How does a small protein grip a surface that is part oil and part charge? At this site on a Weissella acylphosphatase, a helix lies beside a β-sheet, mixing hydrophobic side chains with acids and backbone groups. A binder has to cover the greasy parts while giving partners to any polar groups it takes out of water.

Ours is a nanobody. Every structure and change in binding here is a computer prediction, with nothing measured. Each candidate mutates the best design so far, called the reference, and residues are numbered sequentially along each chain.

Target: MTIQAIQVQVTGRVQGVGFRYFVKLEAKRLGLVGSATNQADGSVLALAQGEETVLADFIDFLTHRQPAPYGRVDAVQQKIVAVNPQLTRFETH

Starting nanobody: QVQLQESGGGLVQPGGSLRLSCAASGTGGLSRTVGWYRQAPGKERELVASILSGNNAAYAESVEGRFTISRDNVKNTLYLQMNSLKPEDTAMYYCRDSETDSWGQGTQVTVSS

The predicted pose of the binder on its target:
Amino acid sequence: MTIQAIQVQVTGRVQGVGFRYFVKLEAKRLGLVGSATNQADGSVLALAQGEETVLADFIDFLTHRQPAPYGRVDAVQQKIVAVNPQLTRFETH
Amino acid sequence: QVQLQESGGGLVQPGGSLRLSCAASGTGGLSRTVGWYRQAPGKERELVASILSGNNAAYAESVEGRFTISRDNVKNTLYLQMNSLKPEDTAMYYCRDSETDSWGQGTQVTVSS
């Protein structure tokens, strides 16, 4: 088991539609720590930290499951970022 | 379950290119979550490129724009195309299949000025 961290840029109709709430719920269900933050350009920036296979489930959720019924995820772009061992929960901002 | 074998490492000049291959054998082939790690002497092993889900790849900042991860599901082979190599890319490179927690034995990449 290997802990990794990813930064995920989510574009689409993802603000004002409850998207960060559904992201937080799924992240908590998966045992991930990090955050989901609205960006000025209308995207959501997620930071997710946890086991690689769980991060894969998280990306699958964002990409394929369209978690906000009144929203639409158009694209997901991710990068590997440094693990922050001080993170203990998943927050929305 | 799956056995992984890396190849394609070697000695290359700065600015050069190498293509690493990771052949999977055994039952099941490559899983959906596969990636390349590297470990330089005296350093911790680090993830440099991964295919986490779907066709989307993730890269460490230090290699973004220079490295490209890809997979061939017919050949059950994972690739890492490494361009614009730098001395700091010198490391043992390992293929990992995260679903099966399988590692290859590694292939050495040495970038020497």

We begin with L52H and R96H. The binder's L52, in CDR2, rests against target I6 and A56, while R96, in CDR3, forms a salt bridge with target E52 and a hydrogen bond with T2. The prediction is a large regression from the reference. No reliable bound structure emerges. Histidine is more polar than leucine and, unlike arginine, mostly uncharged, so either swap could be responsible.

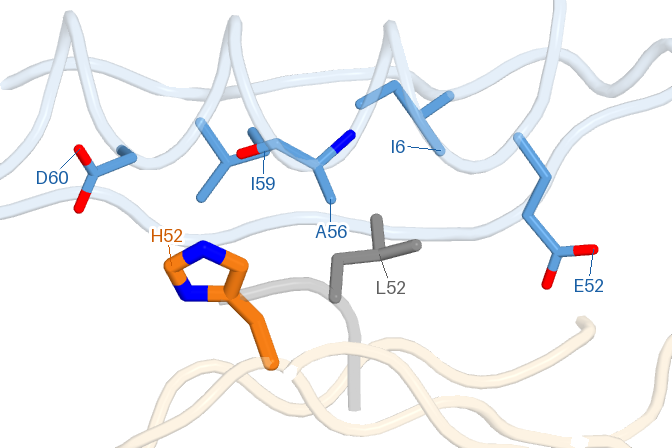
L52H near target I6, E52, A56, I59 and D60, with the old side chain gray, the new one orange and the target blue. The close-ups each come from a single predicted structure, whose polar contacts are dashed; the text follows the consensus of the predictions, so the two can differ.

Next come A57Y and R96D. The binder's A57, in CDR2, only grazes target Q78, and R96 pairs with target E52. The predicted advantage goes heavily to the reference. The variant cannot be docked with confidence. An aspartate facing a glutamate would plausibly be repelled, though the tyrosine may contribute.

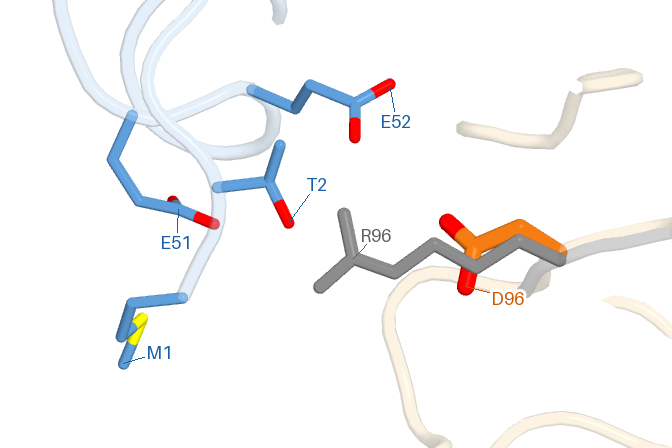
R96D, overlaid on the earlier pose, with target M1, T2, E51 and E52.

A57P changes that same lightly touching alanine by itself. With proline present, the binder's hold is predicted to tighten. Position 57 still just brushes target Q78, but the binder's framework E64 gains a salt bridge to target K79. Proline restricts the backbone and may steady this stretch against the target's strand. A57P joins the reference.

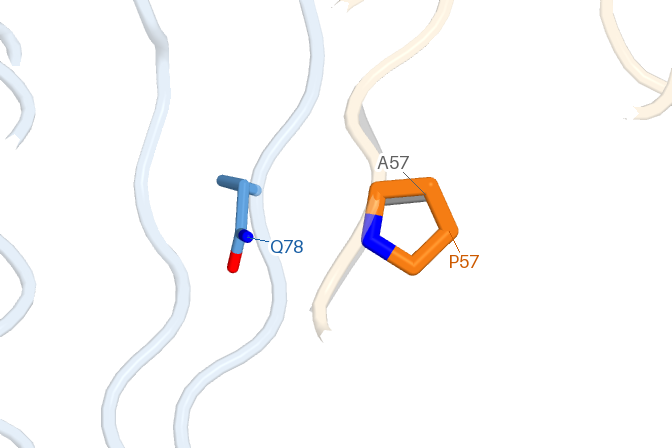
A57P beside target Q78.

P57L and R96E replace the new proline, near target Q78, and the arginine bridging to target E52. Predicted binding after these mutations is sharply reduced. The model finds no convincing complex. Like charges may be repelling each other, but the loss of proline's rigidity could matter too.

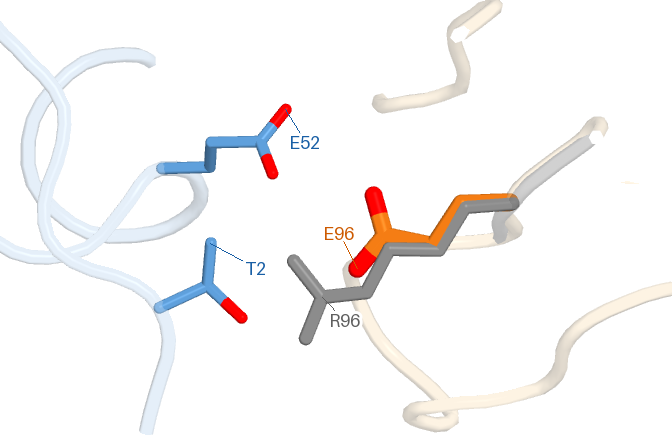
R96E, overlaid on the earlier pose, with target T2 and E52.

R96W alters only the arginine that reaches target T2 and E52. Relative to the reference, it seems to strongly disfavor complex formation in the model. Tryptophan leans on target E52 without bonding to it. Elsewhere, the binder's R32 loses its salt bridge to target D57, and its N56 loses a backbone hydrogen bond to target Q78. A bulky neutral ring appears a poor substitute for a flexible cation here.

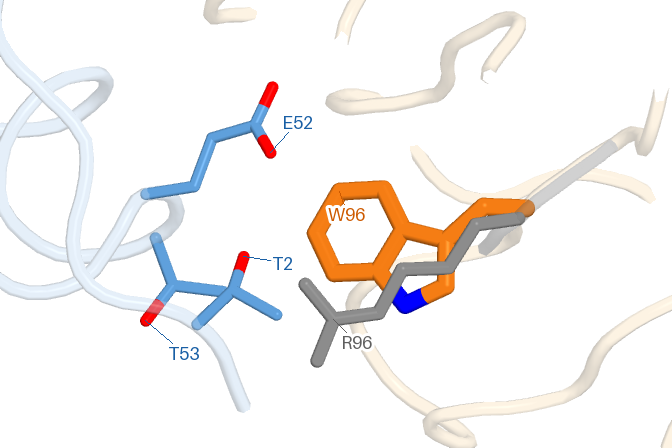
R96W with target T2, E52 and T53.

S50N and L52W both fall in CDR2, where S50 skims target E52 and I80, and L52 meets target I6 and A56. Were the binder to take on both, the expected result would be a loss of binding. Yet the tryptophan spreads across target Q4, I6, L55, A56, I59 and I80, and hydrogen-bonds to the backbone of E52. The binder's N50 only brushes I80, and its T33 slips off target E52. The ring may crowd its neighbors, or the asparagine may be at fault.

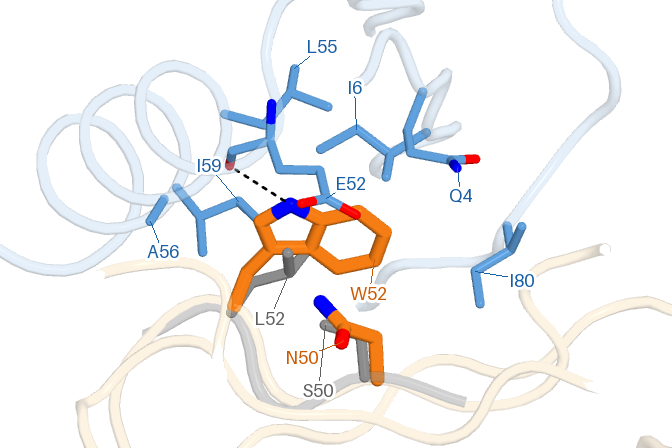
L52W and S50N with target Q4, I6, E52, L55, A56, I59 and I80.

R32G removes the CDR1 arginine paired with target D57, while L52I reshapes the leucine against target I6 and A56. This candidate is predicted to fall far behind the reference. Its position on the target is uncertain. Glycine could loosen the loop, and isoleucine's early branch could fit poorly, but the two effects cannot be separated.

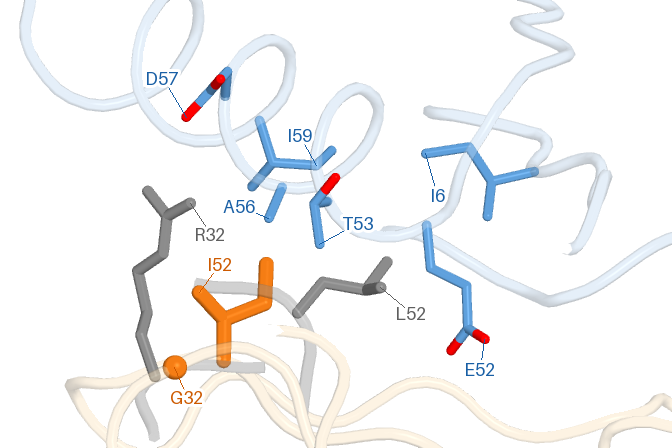
L52I and R32G, overlaid on the earlier pose, with target I6, E52, T53, A56, D57 and I59.

Now take A58L and E99Y. The binder's A58 nestles against target Q78, K79 and I80, and E99, in CDR3, touches target T53. On computed binding, the reference wins by a wide margin. No dependable arrangement is found. Both side chains grow, and either might obstruct a close approach.

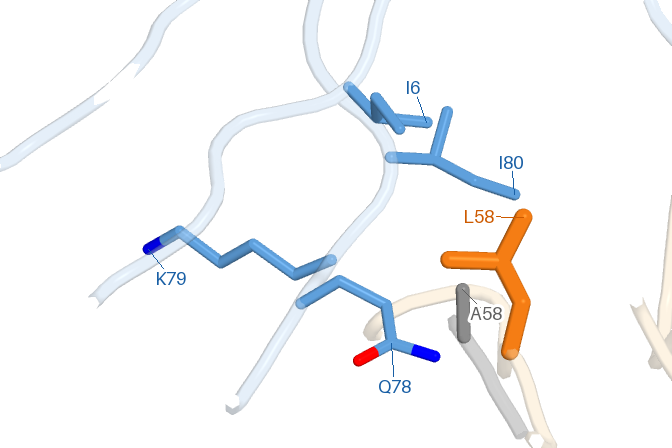
A58L with target I6, Q78, K79 and I80.

R32S and L52Y again change the arginine bridging to target D57 and the leucine on target I6 and A56. Provided both are present, the modelled grip tightens. S32 makes no lasting contact, but Y52 lies against target I6, E52, A56 and I59 and hydrogen-bonds to E52. The binder's S53 also gains hydrogen bonds to target D60 and the backbone of A56. Tyrosine plausibly suits this mixed patch, offering a ring to the carbon and a hydroxyl to the acid, although neither mutation is tested alone. Both are carried forward.

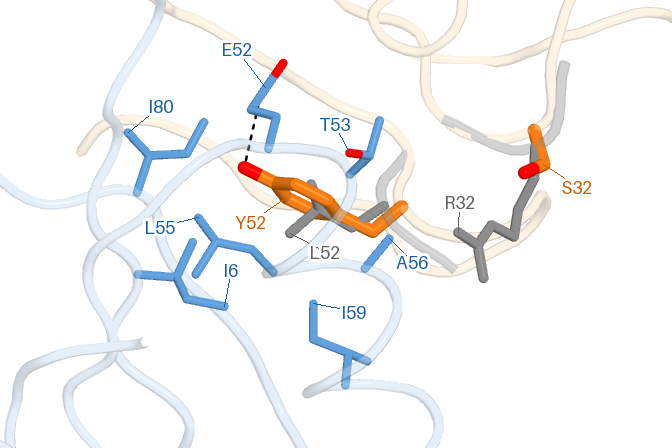
L52Y and R32S with target I6, E52, T53, L55, A56, I59 and I80.

T33V swaps a hydroxyl for a methyl on a CDR1 residue that sits against target E52. Binding after this mutation drops steeply in the prediction. Valine only glances off target E52 and A56, and the binder's S50 and Y52 both lose hydrogen bonds to E52. Since the shape hardly changes, threonine's hydroxyl probably helps organize the polar surroundings of that acid.

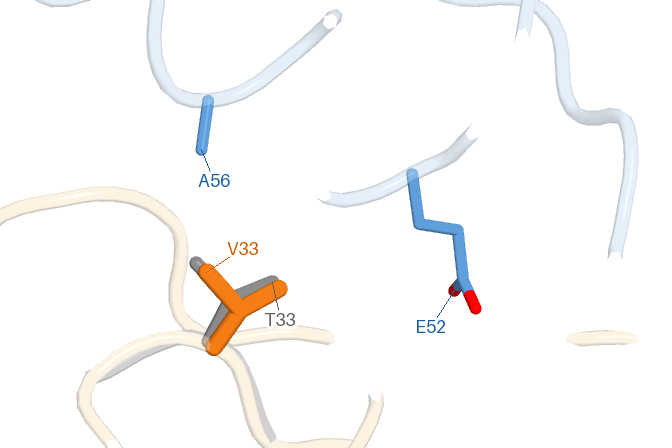
T33V with target E52 and A56.

A58V and R96Q change the alanine against target Q78, K79 and I80 and the arginine engaging target T2 and E52. Compared with the reference, the pair is predicted to make complex formation much less favorable. The model cannot settle on a placement. Added bulk and lost charge are both possible causes.

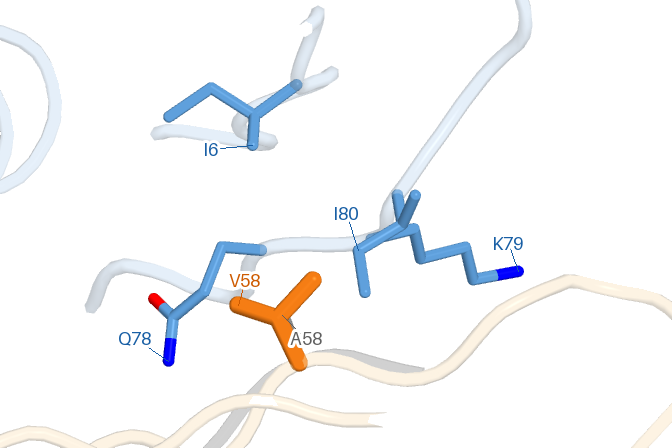
A58V, overlaid on the earlier pose, with target I6, Q78, K79 and I80.

A58L now appears alone, enlarging the alanine that lies along target Q78, K79 and I80. Adopting it would bring a large predicted loss of binding. Again there is no trustworthy complex, so this mutation is enough to do the damage. The backbones probably run too close here to admit a larger side chain.

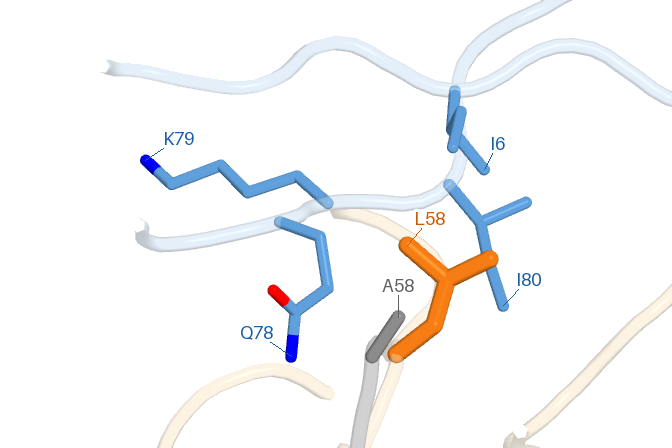
A58L, overlaid on the earlier pose, with target I6, Q78, K79 and I80.

Next are S53N and Y59E. The binder's S53 hydrogen-bonds to target D60 and the backbone of A56, while Y59 makes a backbone-to-backbone hydrogen bond with target I80. The prediction is an improvement on the reference. N53 gives up D60 but keeps the bond to A56 and now also rests on it. E59 preserves the backbone link. The binder's L47, A60 and E61 settle against target E52, I80 and K79, respectively, while its T33 leaves E52 and its R96 loses the bonds to T2 and E52. A snugger fit along the strand may outweigh those losses. Both mutations enter the reference.

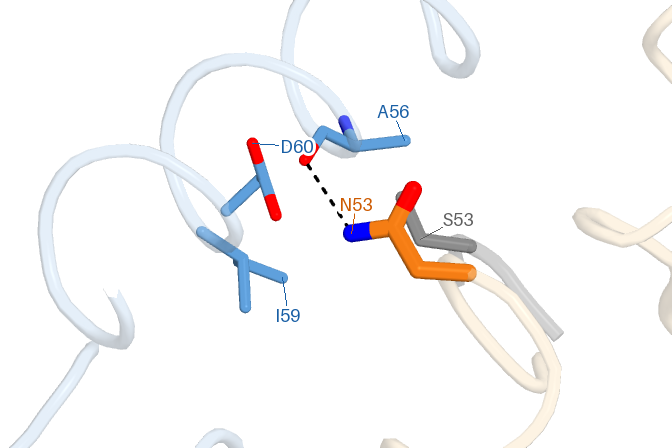
S53N with target A56, I59 and D60.

N56G strips away a CDR2 side chain that leans on target I59. The computed advantage lies firmly with the reference. Glycine makes a backbone hydrogen bond to target Q78, the binder's N55 reaches target I59 and H64, and R96 regains its salt bridge. However, the binder's S50 and Y52 lose their hydrogen bonds to target E52. A more flexible loop may be shifting them out of position.

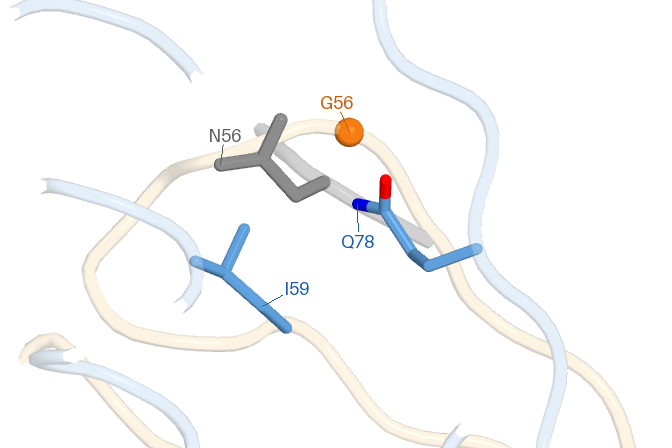
N56G with target I59 and Q78.

S50T and Y52N alter the binder's serine and tyrosine that hydrogen-bond to target E52, the latter also covering target I6, A56 and I59. With both present, the hold is expected to loosen greatly. T50 loses its hydrogen bond, N52 scarcely reaches target A56 and I59, and the binder's N53 lets go of A56. Its N56 gains bonds to target V76 and Q78, which apparently cannot make up for a weaker grip on the helix.

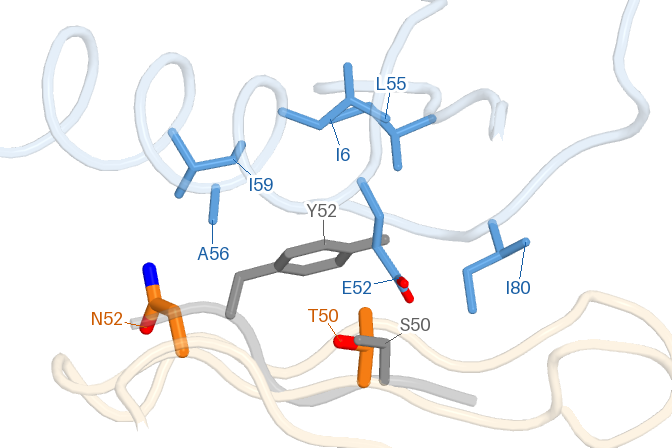
Y52N and S50T with target I6, E52, L55, A56, I59 and I80.

Y52Q replaces just the tyrosine spanning target I6, E52, A56 and I59. Predicted binding afterward is much reduced. Glutamine touches target A56 and hydrogen-bonds to Q78 instead of E52. The binder's S50 also loses E52, even as R96 recovers it. A polar tip alone seems insufficient without the ring to fill the space and aim it.

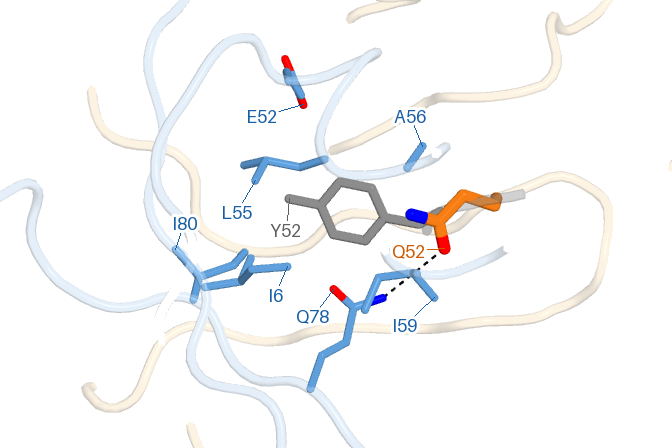
Y52Q with target I6, E52, L55, A56, I59, Q78 and I80.

The best design overall carries R32S, L52Y, S53N, A57P and Y59E. It is predicted to bind far better than the starting nanobody, with a confidently modelled interface.

Final nanobody: QVQLQESGGGLVQPGGSLRLSCAASGTGGLSSTVGWYRQAPGKERELVASIYNGNNPAEAESVEGRFTISRDNVKNTLYLQMNSLKPEDTAMYYCRDSETDSWGQGTQVTVSS

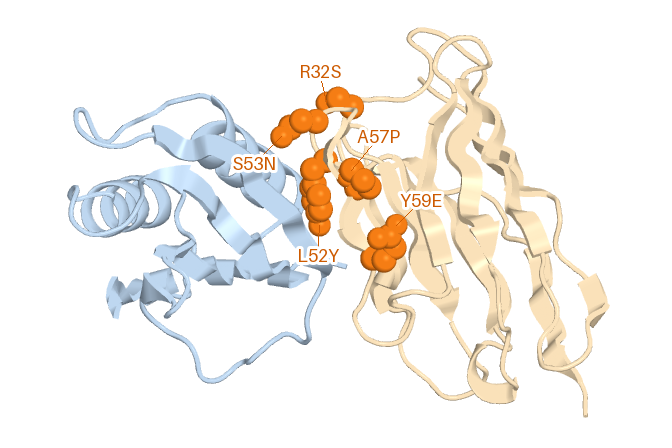
The final complex, with the target pale blue, the binder pale orange and side chains that differ from the start as orange spheres.

What does this target want? On the helix, the predictions favor surrounding target E52 with hydroxyl groups, supplied by the binder's Y37, S50, Y52 and S98. Tyrosine at binder position 52 also covers target I6, A56 and I59, with the binder's N53 and N56 resting on A56 and I59 alongside it. Smaller amides fare poorly at 52, and tryptophan's broader reach brings no gain in the pairing tried.

Along the target's Q78 to I80 strand, the predictions favor a close backbone fit, with proline at binder position 57, a small alanine at 58 and backbone hydrogen bonds from 57, 59 and 61. The binder's L47 and A60 cover target I80, and its E64 pairs with target K79.

The changes to avoid are bulk at binder position 58, glycine at 56 and valine in place of T33. R96 is also best kept: every candidate replacing it fares much worse, although its salt bridge is absent from the final model. Extra contacts elsewhere do not rescue the candidates that lose the hydrogen bonds from S50 and Y52 to target E52.